A tyrosine at the start of a helix was the landmark of this site on ExbD, a biopolymer transporter protein from Xanthomonas. A loop led into it, and a largely nonpolar helix face and a strand phenylalanine lay nearby.

Target sequence: MVTRTITLDLPQATNQPRVPLEPPAPIALRLDAEGQVFWNASPVSLQALQPRLTDTMRETAGNQPELRIAANQDAEYAVLAKVLAAAKNAQVQRIAFVQ

Starting minibinder, 69 residues: SKEEIKKELSELGLKYNEDVPDEYLLLVIAVAKGKLKLTPKQKKKFVKELKEKADAEYIKDFADVILNN

Folding the sequences together gives this model.
Amino acid sequence: MVTRTITLDLPQATNQPRVPLEPPAPIALRLDAEGQVFWNASPVSLQALQPRLTDTMRETAGNQPELRIAANQDAEYAVLAKVLAAAKNAQVQRIAFVQ
Amino acid sequence: SKEEIKKELSELGLKYNEDVPDEYLLLVIAVAKGKLKLTPKQKKKFVKELKEKADAEYIKDFADVILNN
């Protein structure tokens, strides 16, 4: 029942829960059937993925965005594994696999 | 890190396997924890790819986890 359903549309004169600021918008990583990776619909190479994630995680330290990984069902698991490894190496704390 | 992977695998009743690339072990963990859902066809494909990385005898526990989750 927690904070995710609270709507506060009044001036904040009342006691609010001390909840961290809402994190930035999720990062959408999509893997297509050919093994191409797209960061928020723009292509990114596997080589560039880990550095870009690392920079993003550093810039949002303390309130990281969720990383949403959507893999085409025909994508090779070798590619998906490398994407997951890049995320773990970049210290991404919130990883979700989506359809 | 390898230490985190070893810890996660141990919590799942699995042993770390040096012959399997760490990135594949992360996928096994994701499937076992229900974070990555696979169809039966996808499970067979993943098991086939794992068998290409290491001797089937050594990855049997990983294959069983994948096929049952």

All structures and binding outcomes here were computed predictions, and nothing was measured in an assay. Each step was made on the best design so far, called the reference, and compared with it.

At the start, the binder's second helix lay across the target's helix, while binder residues Tyr24, Leu27, Leu38, Lys45, Phe46 and Glu49 surrounded that tyrosine, Tyr77. Below, every residue numbered above 69 is the target's, and the rest are the binder's.

## Step 1: E23L

The E23L variant was predicted to leave the binder less able to bind the target. Glu23, on the second helix, had rested against target Ala81. Leucine might seem a natural partner for alanine, but the variant could not be placed reliably, so the cause stayed unclear.

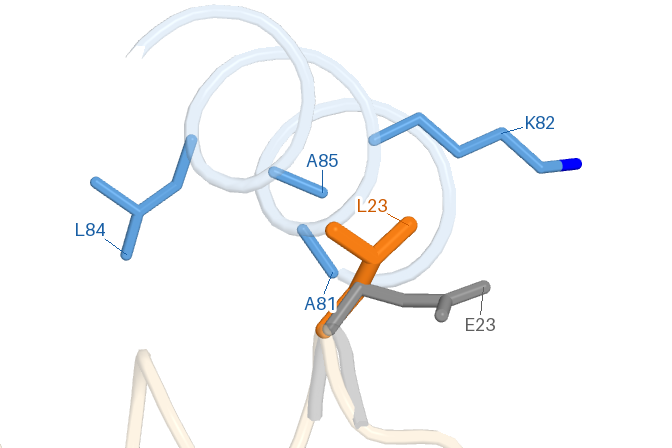
E23L laid onto the earlier pose near target Ala81, Lys82, Leu84 and Ala85, with the old side chain gray, the new one orange and target residues blue. In every panel, a dashed line is a polar contact in that particular model; only those that persist from model to model count as bonds in the text.

## Step 2: Y58K

Swapping in Y58K made a far stronger predicted binder, which became the reference. Position 58, on the fourth helix, had no consistent contact with the target as either tyrosine or lysine, so the contacts did not explain the gain.

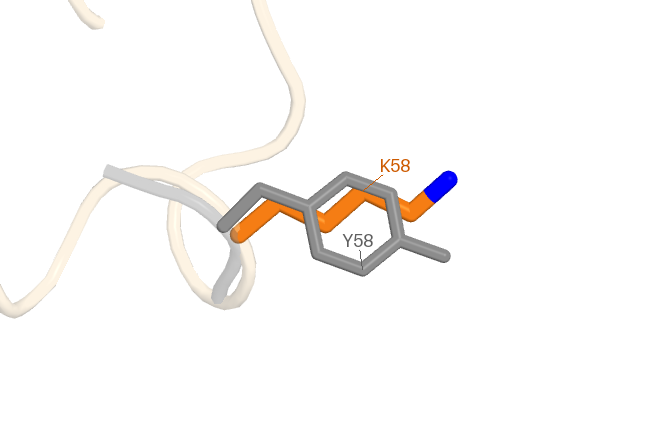
Y58K, with no target residue close enough to draw.

## Step 3: Y24I

With Y24I applied, modelled binding was sharply reduced. Tyr24 had leaned on target Tyr77 and Ala78 and hydrogen-bonded to the Ala78 backbone, whereas the variant had no dependable pose. A shorter, branched side chain probably could not replace the ring's broad face.

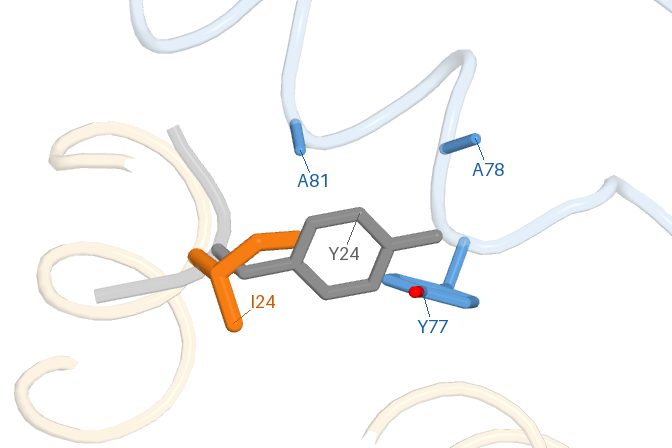
Y24I beside target Tyr77, Ala78 and Ala81.

## Step 4: K35M and K45A

The variant with K35M and K45A bound far worse in the prediction. In the binder's loop, Met35 settled against target Phe97, which Lys35 had only grazed. On the third helix, Ala45 still touched Tyr77 but lacked the lysine's hydrogen bonds to the backbone of target Asp74 and Ala75. Among other shifts, Gln42 gained a bond to the Gln73 backbone and Leu27 left Tyr77. Losing the Lys45 amine was a plausible cost, though neither swap was tested alone.

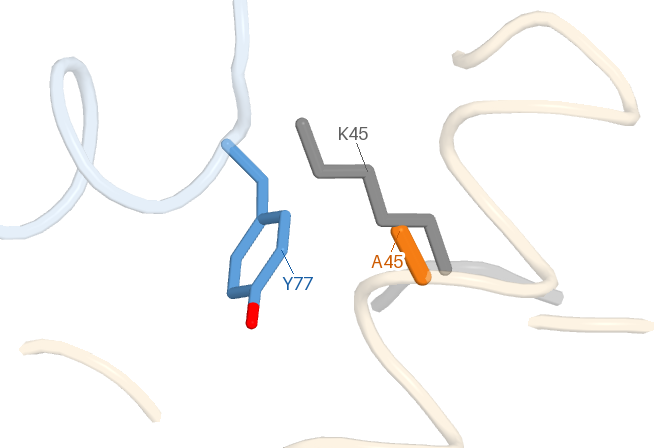
K45A near target Tyr77, with the old binder laid onto the new pose.

## Step 5: E49R

The binder bearing E49R was expected to engage the target far less tightly than the reference, and its placement was uncertain. Glu49, on the third helix, had hydrogen-bonded to the backbone of target Tyr77 and Ala78. A helix's first turn exposes NH groups that a carboxylate can cap, and arginine, itself a hydrogen-bond donor, presumably could not do that job.

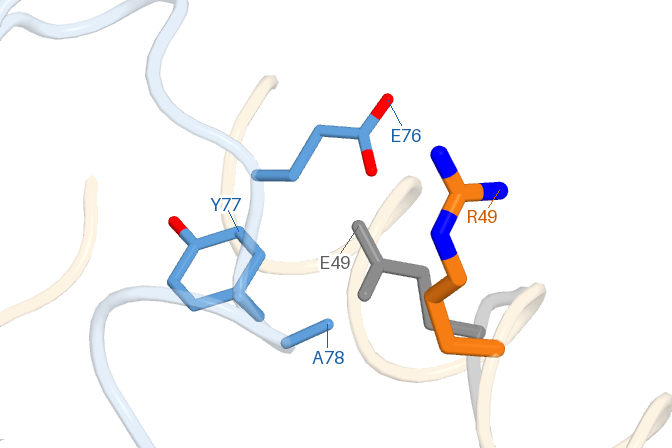
E49R laid onto the earlier pose near target Glu76, Tyr77 and Ala78.

## Step 6: K35L and L36W

Together, K35L and L36W were computed to leave the binder less able to bind. Leu35 skimmed target Phe97 as lysine had. Trp36 kept the leucine's contact with Phe97 and also reached Tyr77 and Leu80, while Glu4 gained a salt bridge to target Lys88. However, Leu38 came off Tyr77. The bulky indole may have displaced its neighbour, but the two swaps' effects could not be separated.

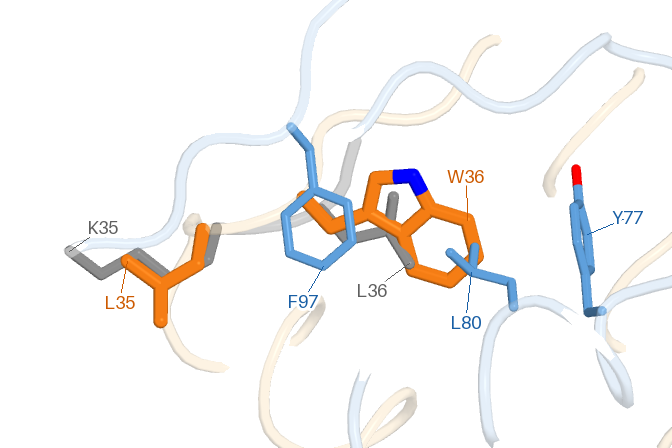
L36W and K35L with target Tyr77, Leu80 and Phe97.

## Step 7: K35E

Swapping in K35E gave a stronger predicted binder, and it joined Y58K in the reference. Glu35 only brushed target Phe97, just as Lys35 had, so no new contact accounted for the benefit of reversing this charge.

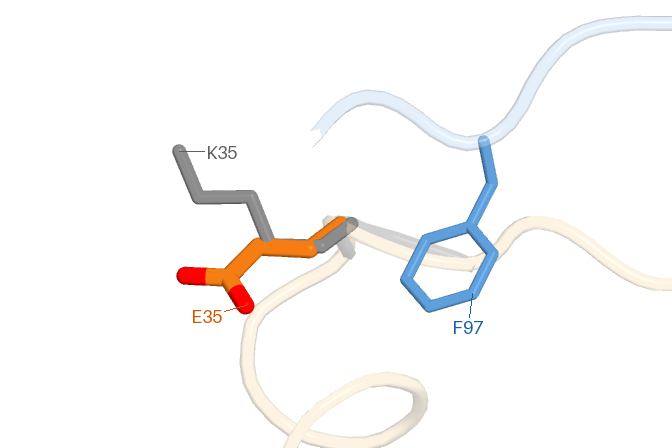
K35E beside target Phe97.

## Step 8: L27A

With L27A applied, predicted binding fell steeply, and no trustworthy pose remained. Leu27 had sat in the middle of the interface against target Tyr77, Leu80, Ala81 and Leu84. Trimming it to a methyl group likely left a hollow over this nonpolar patch.

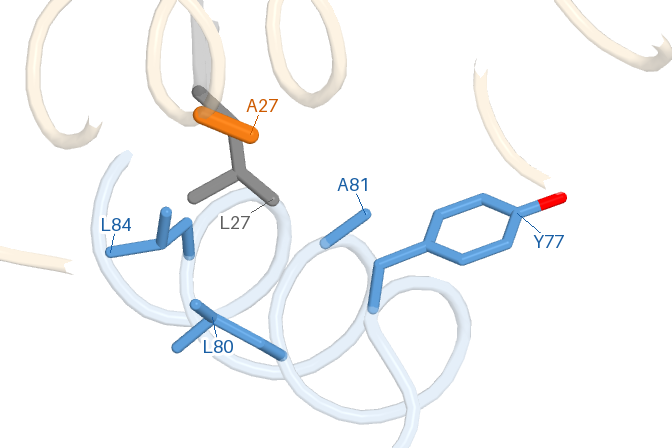
L27A with target Tyr77, Leu80, Ala81 and Leu84.

## Step 9: E49R

E49R, now made on the reference containing Glu35, was modelled to bind far worse. Arg49 formed a salt bridge with target Glu76 but gave up the packing on Tyr77 and the backbone bonds to Tyr77 and Ala78. Lys45 lost its backbone bonds too, and a salt bridge that this reference made from Glu23 to target Lys82 disappeared. Pairing opposite charges was apparently poor compensation for the helix cap.

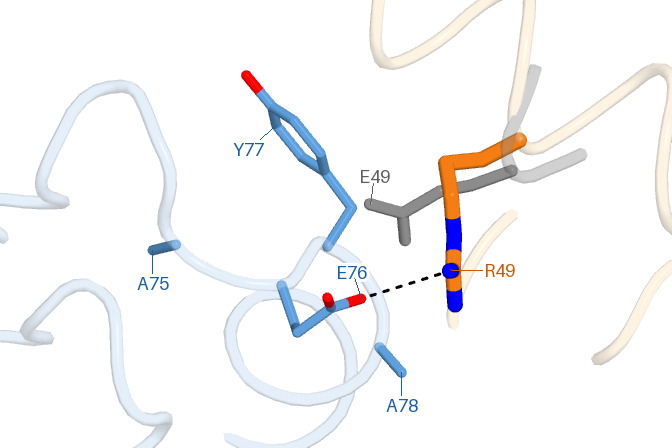
E49R with target Ala75, Glu76, Tyr77 and Ala78.

## Step 10: L38F

The binder bearing L38F was predicted to hold the target far less tightly than the reference. This loop position touched target Tyr77 with either side chain, but the Glu23 salt bridge was lost, along with the backbone bonds from Tyr24 to Ala78 and Lys45 to Asp74. The larger ring may have nudged the binder out of register.

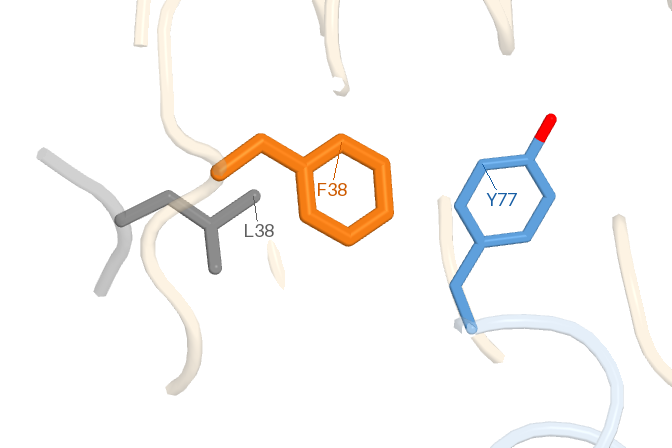
L38F beside target Tyr77.

## Step 11: E35V

The E35V variant was expected to leave the binder much less able to bind. Val35 made fuller contact with target Phe97 than glutamate had, but binder Ala30 lost touch with that ring. A nonpolar residue here seemed to trade one contact for another, which hardly explained so large a drop.

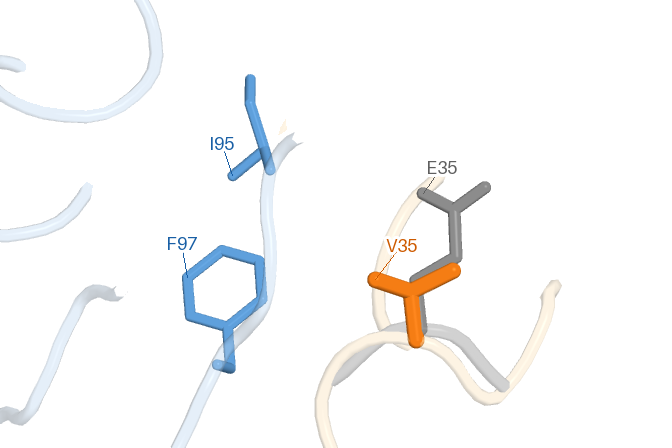
E35V with target Ile95 and Phe97.

## Step 12: E49H

Swapping in E49H produced a far weaker binder in the model. His49 touched and hydrogen-bonded to target Tyr77, but did not reproduce glutamate's hold on the backbone of both Tyr77 and Ala78. Ala30 and Leu38 also lost their packing. As with arginine, the missing carboxylate cap was the likely cause.

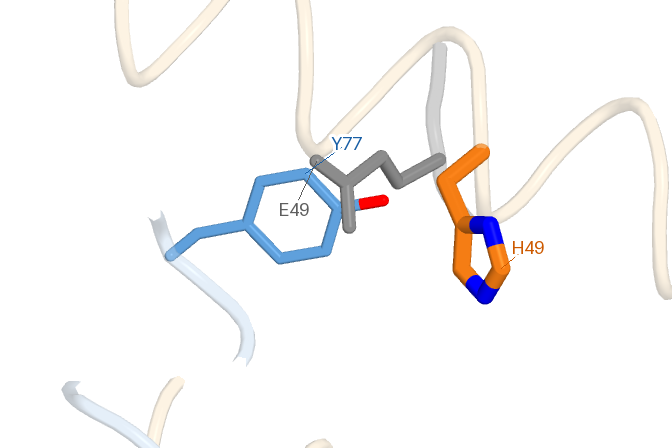
E49H near target Tyr77, with the old binder laid onto the new pose.

## Step 13: K45V

With K45V applied, computed binding was greatly reduced. Valine kept contact with target Tyr77 but had no amine to offer the Asp74 and Ala75 backbone, and Glu49 lost its bond to the Tyr77 backbone. Like the earlier alanine variant, this suggested that lysine's reach and polar tip mattered.

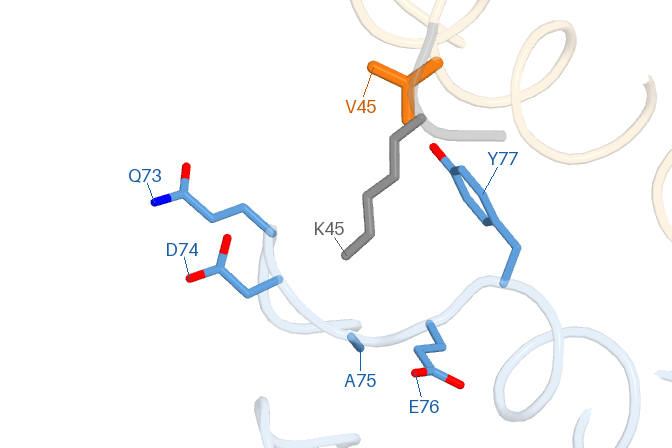
K45V with target Gln73, Asp74, Ala75, Glu76 and Tyr77.

## Step 14: E23F

The E23F variant was predicted to bind far worse. Glu23 had touched target Ala81 and paired with Lys82, while the variant found no reliable position. Phenylalanine removed the charge and added bulk, and either could have hurt.

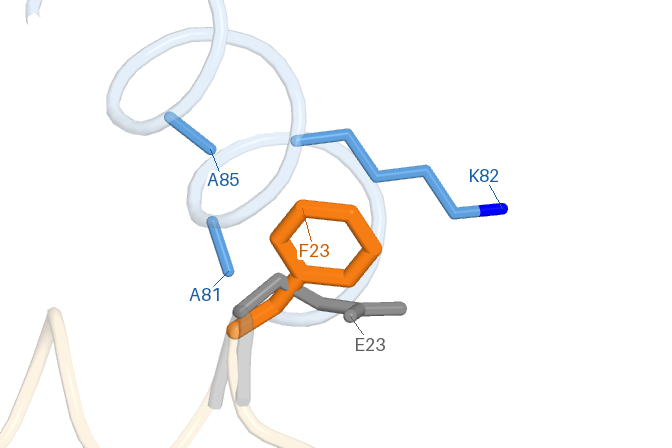
E23F with target Ala81, Lys82 and Ala85.

## Step 15: E23W

The binder bearing E23W was modelled to engage far less tightly than the reference, with no clear pose to inspect. Leucine, phenylalanine and tryptophan had now all ranked below glutamate, suggesting that the spot beside target Ala81 and Lys82 suited a flexible, acidic side chain.

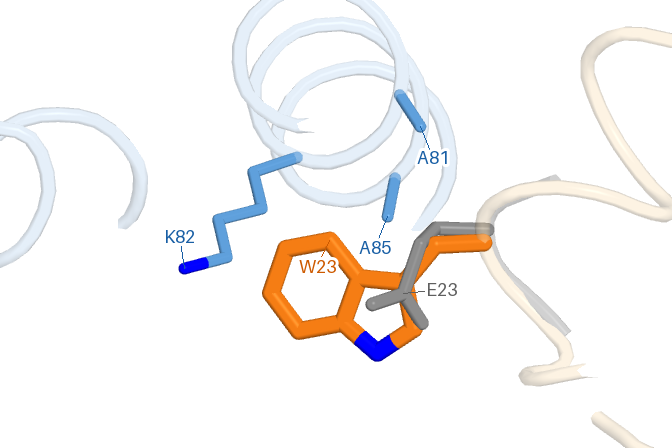
E23W with target Ala81, Lys82 and Ala85.

## Step 16: L36I

The L36I variant was computed to leave the binder much less able to bind. Ile36 kept the contact with target Phe97 and added Leu84, but binder Leu26 came away from Leu84 and Lys88, and the Glu23 salt bridge broke. Branching closer to the backbone may have changed how the second helix sat.

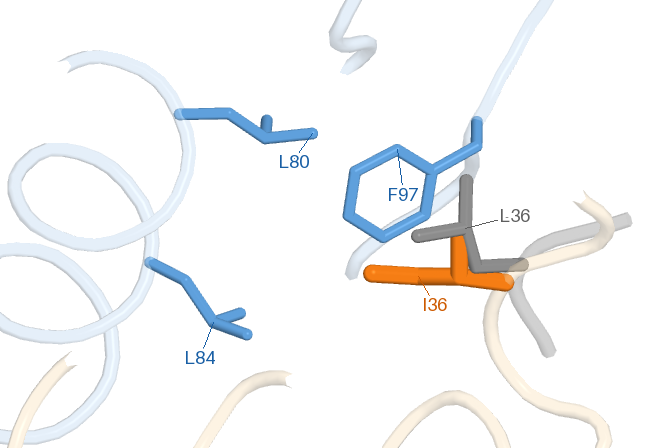
L36I with target Leu80, Leu84 and Phe97.

## Step 17: Y24F and A63I

Swapping in Y24F and A63I gave a stronger predicted binder, and both were kept. Phe24 still lay against target Tyr77 and Ala78, without tyrosine's hydrogen bond, and Lys45 also lost its backbone bonds. Position 63, on the fourth helix, made no lasting target contact before or after. The ring at 24 thus seemed to matter more than its hydroxyl, but the contacts did not explain the gain, and neither swap could be credited alone.

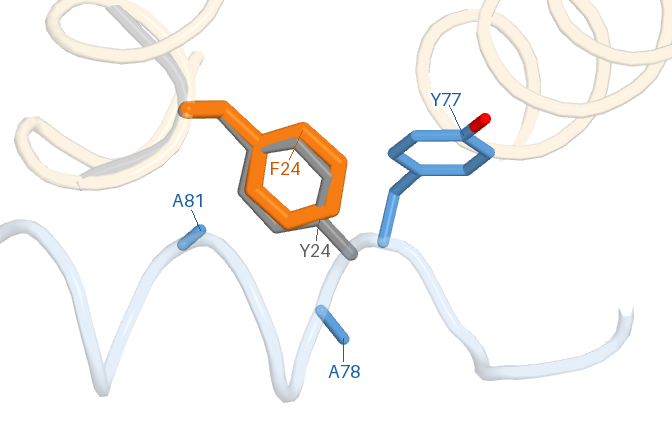
Y24F with target Tyr77, Ala78 and Ala81.

## The final design

The best design overall carried Y24F, K35E, Y58K and A63I. It was predicted to bind far better than the start, with a confidently modelled interface.

Final sequence: SKEEIKKELSELGLKYNEDVPDEFLLLVIAVAKGELKLTPKQKKKFVKELKEKADAEKIKDFIDVILNN

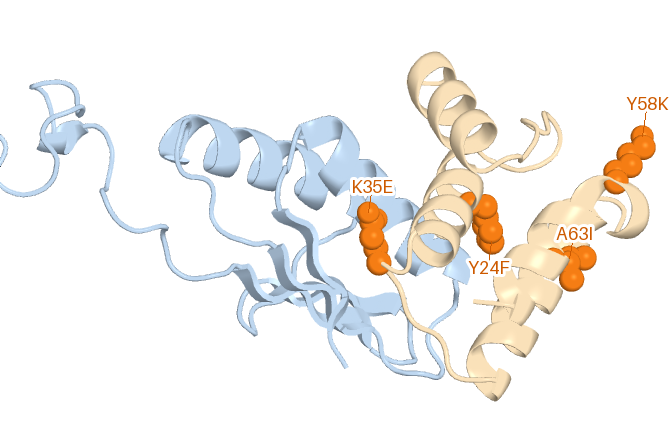
The final complex, with the target pale blue, the binder pale orange and side chains that differ from the start as orange spheres.

The predictions favored a binder that fitted closely around target Tyr77, with an aromatic ring at 24, leucine at 27 on the nonpolar helix face, and glutamate at 49 capping that helix. They preferred lysine at 45 to short nonpolar residues, although its backbone bonds were absent from the final model. Leu26, Ala30 and Phe46 completed the packing but were never varied.

At the edges, the predictions favored glutamate at 23 and 35, and they preferred leucine at loop positions 36 and 38. They argued against hydrophobic replacements for those glutamates, larger or differently branched replacements for those leucines, and giving up the cap at 49 for a salt bridge to target Glu76.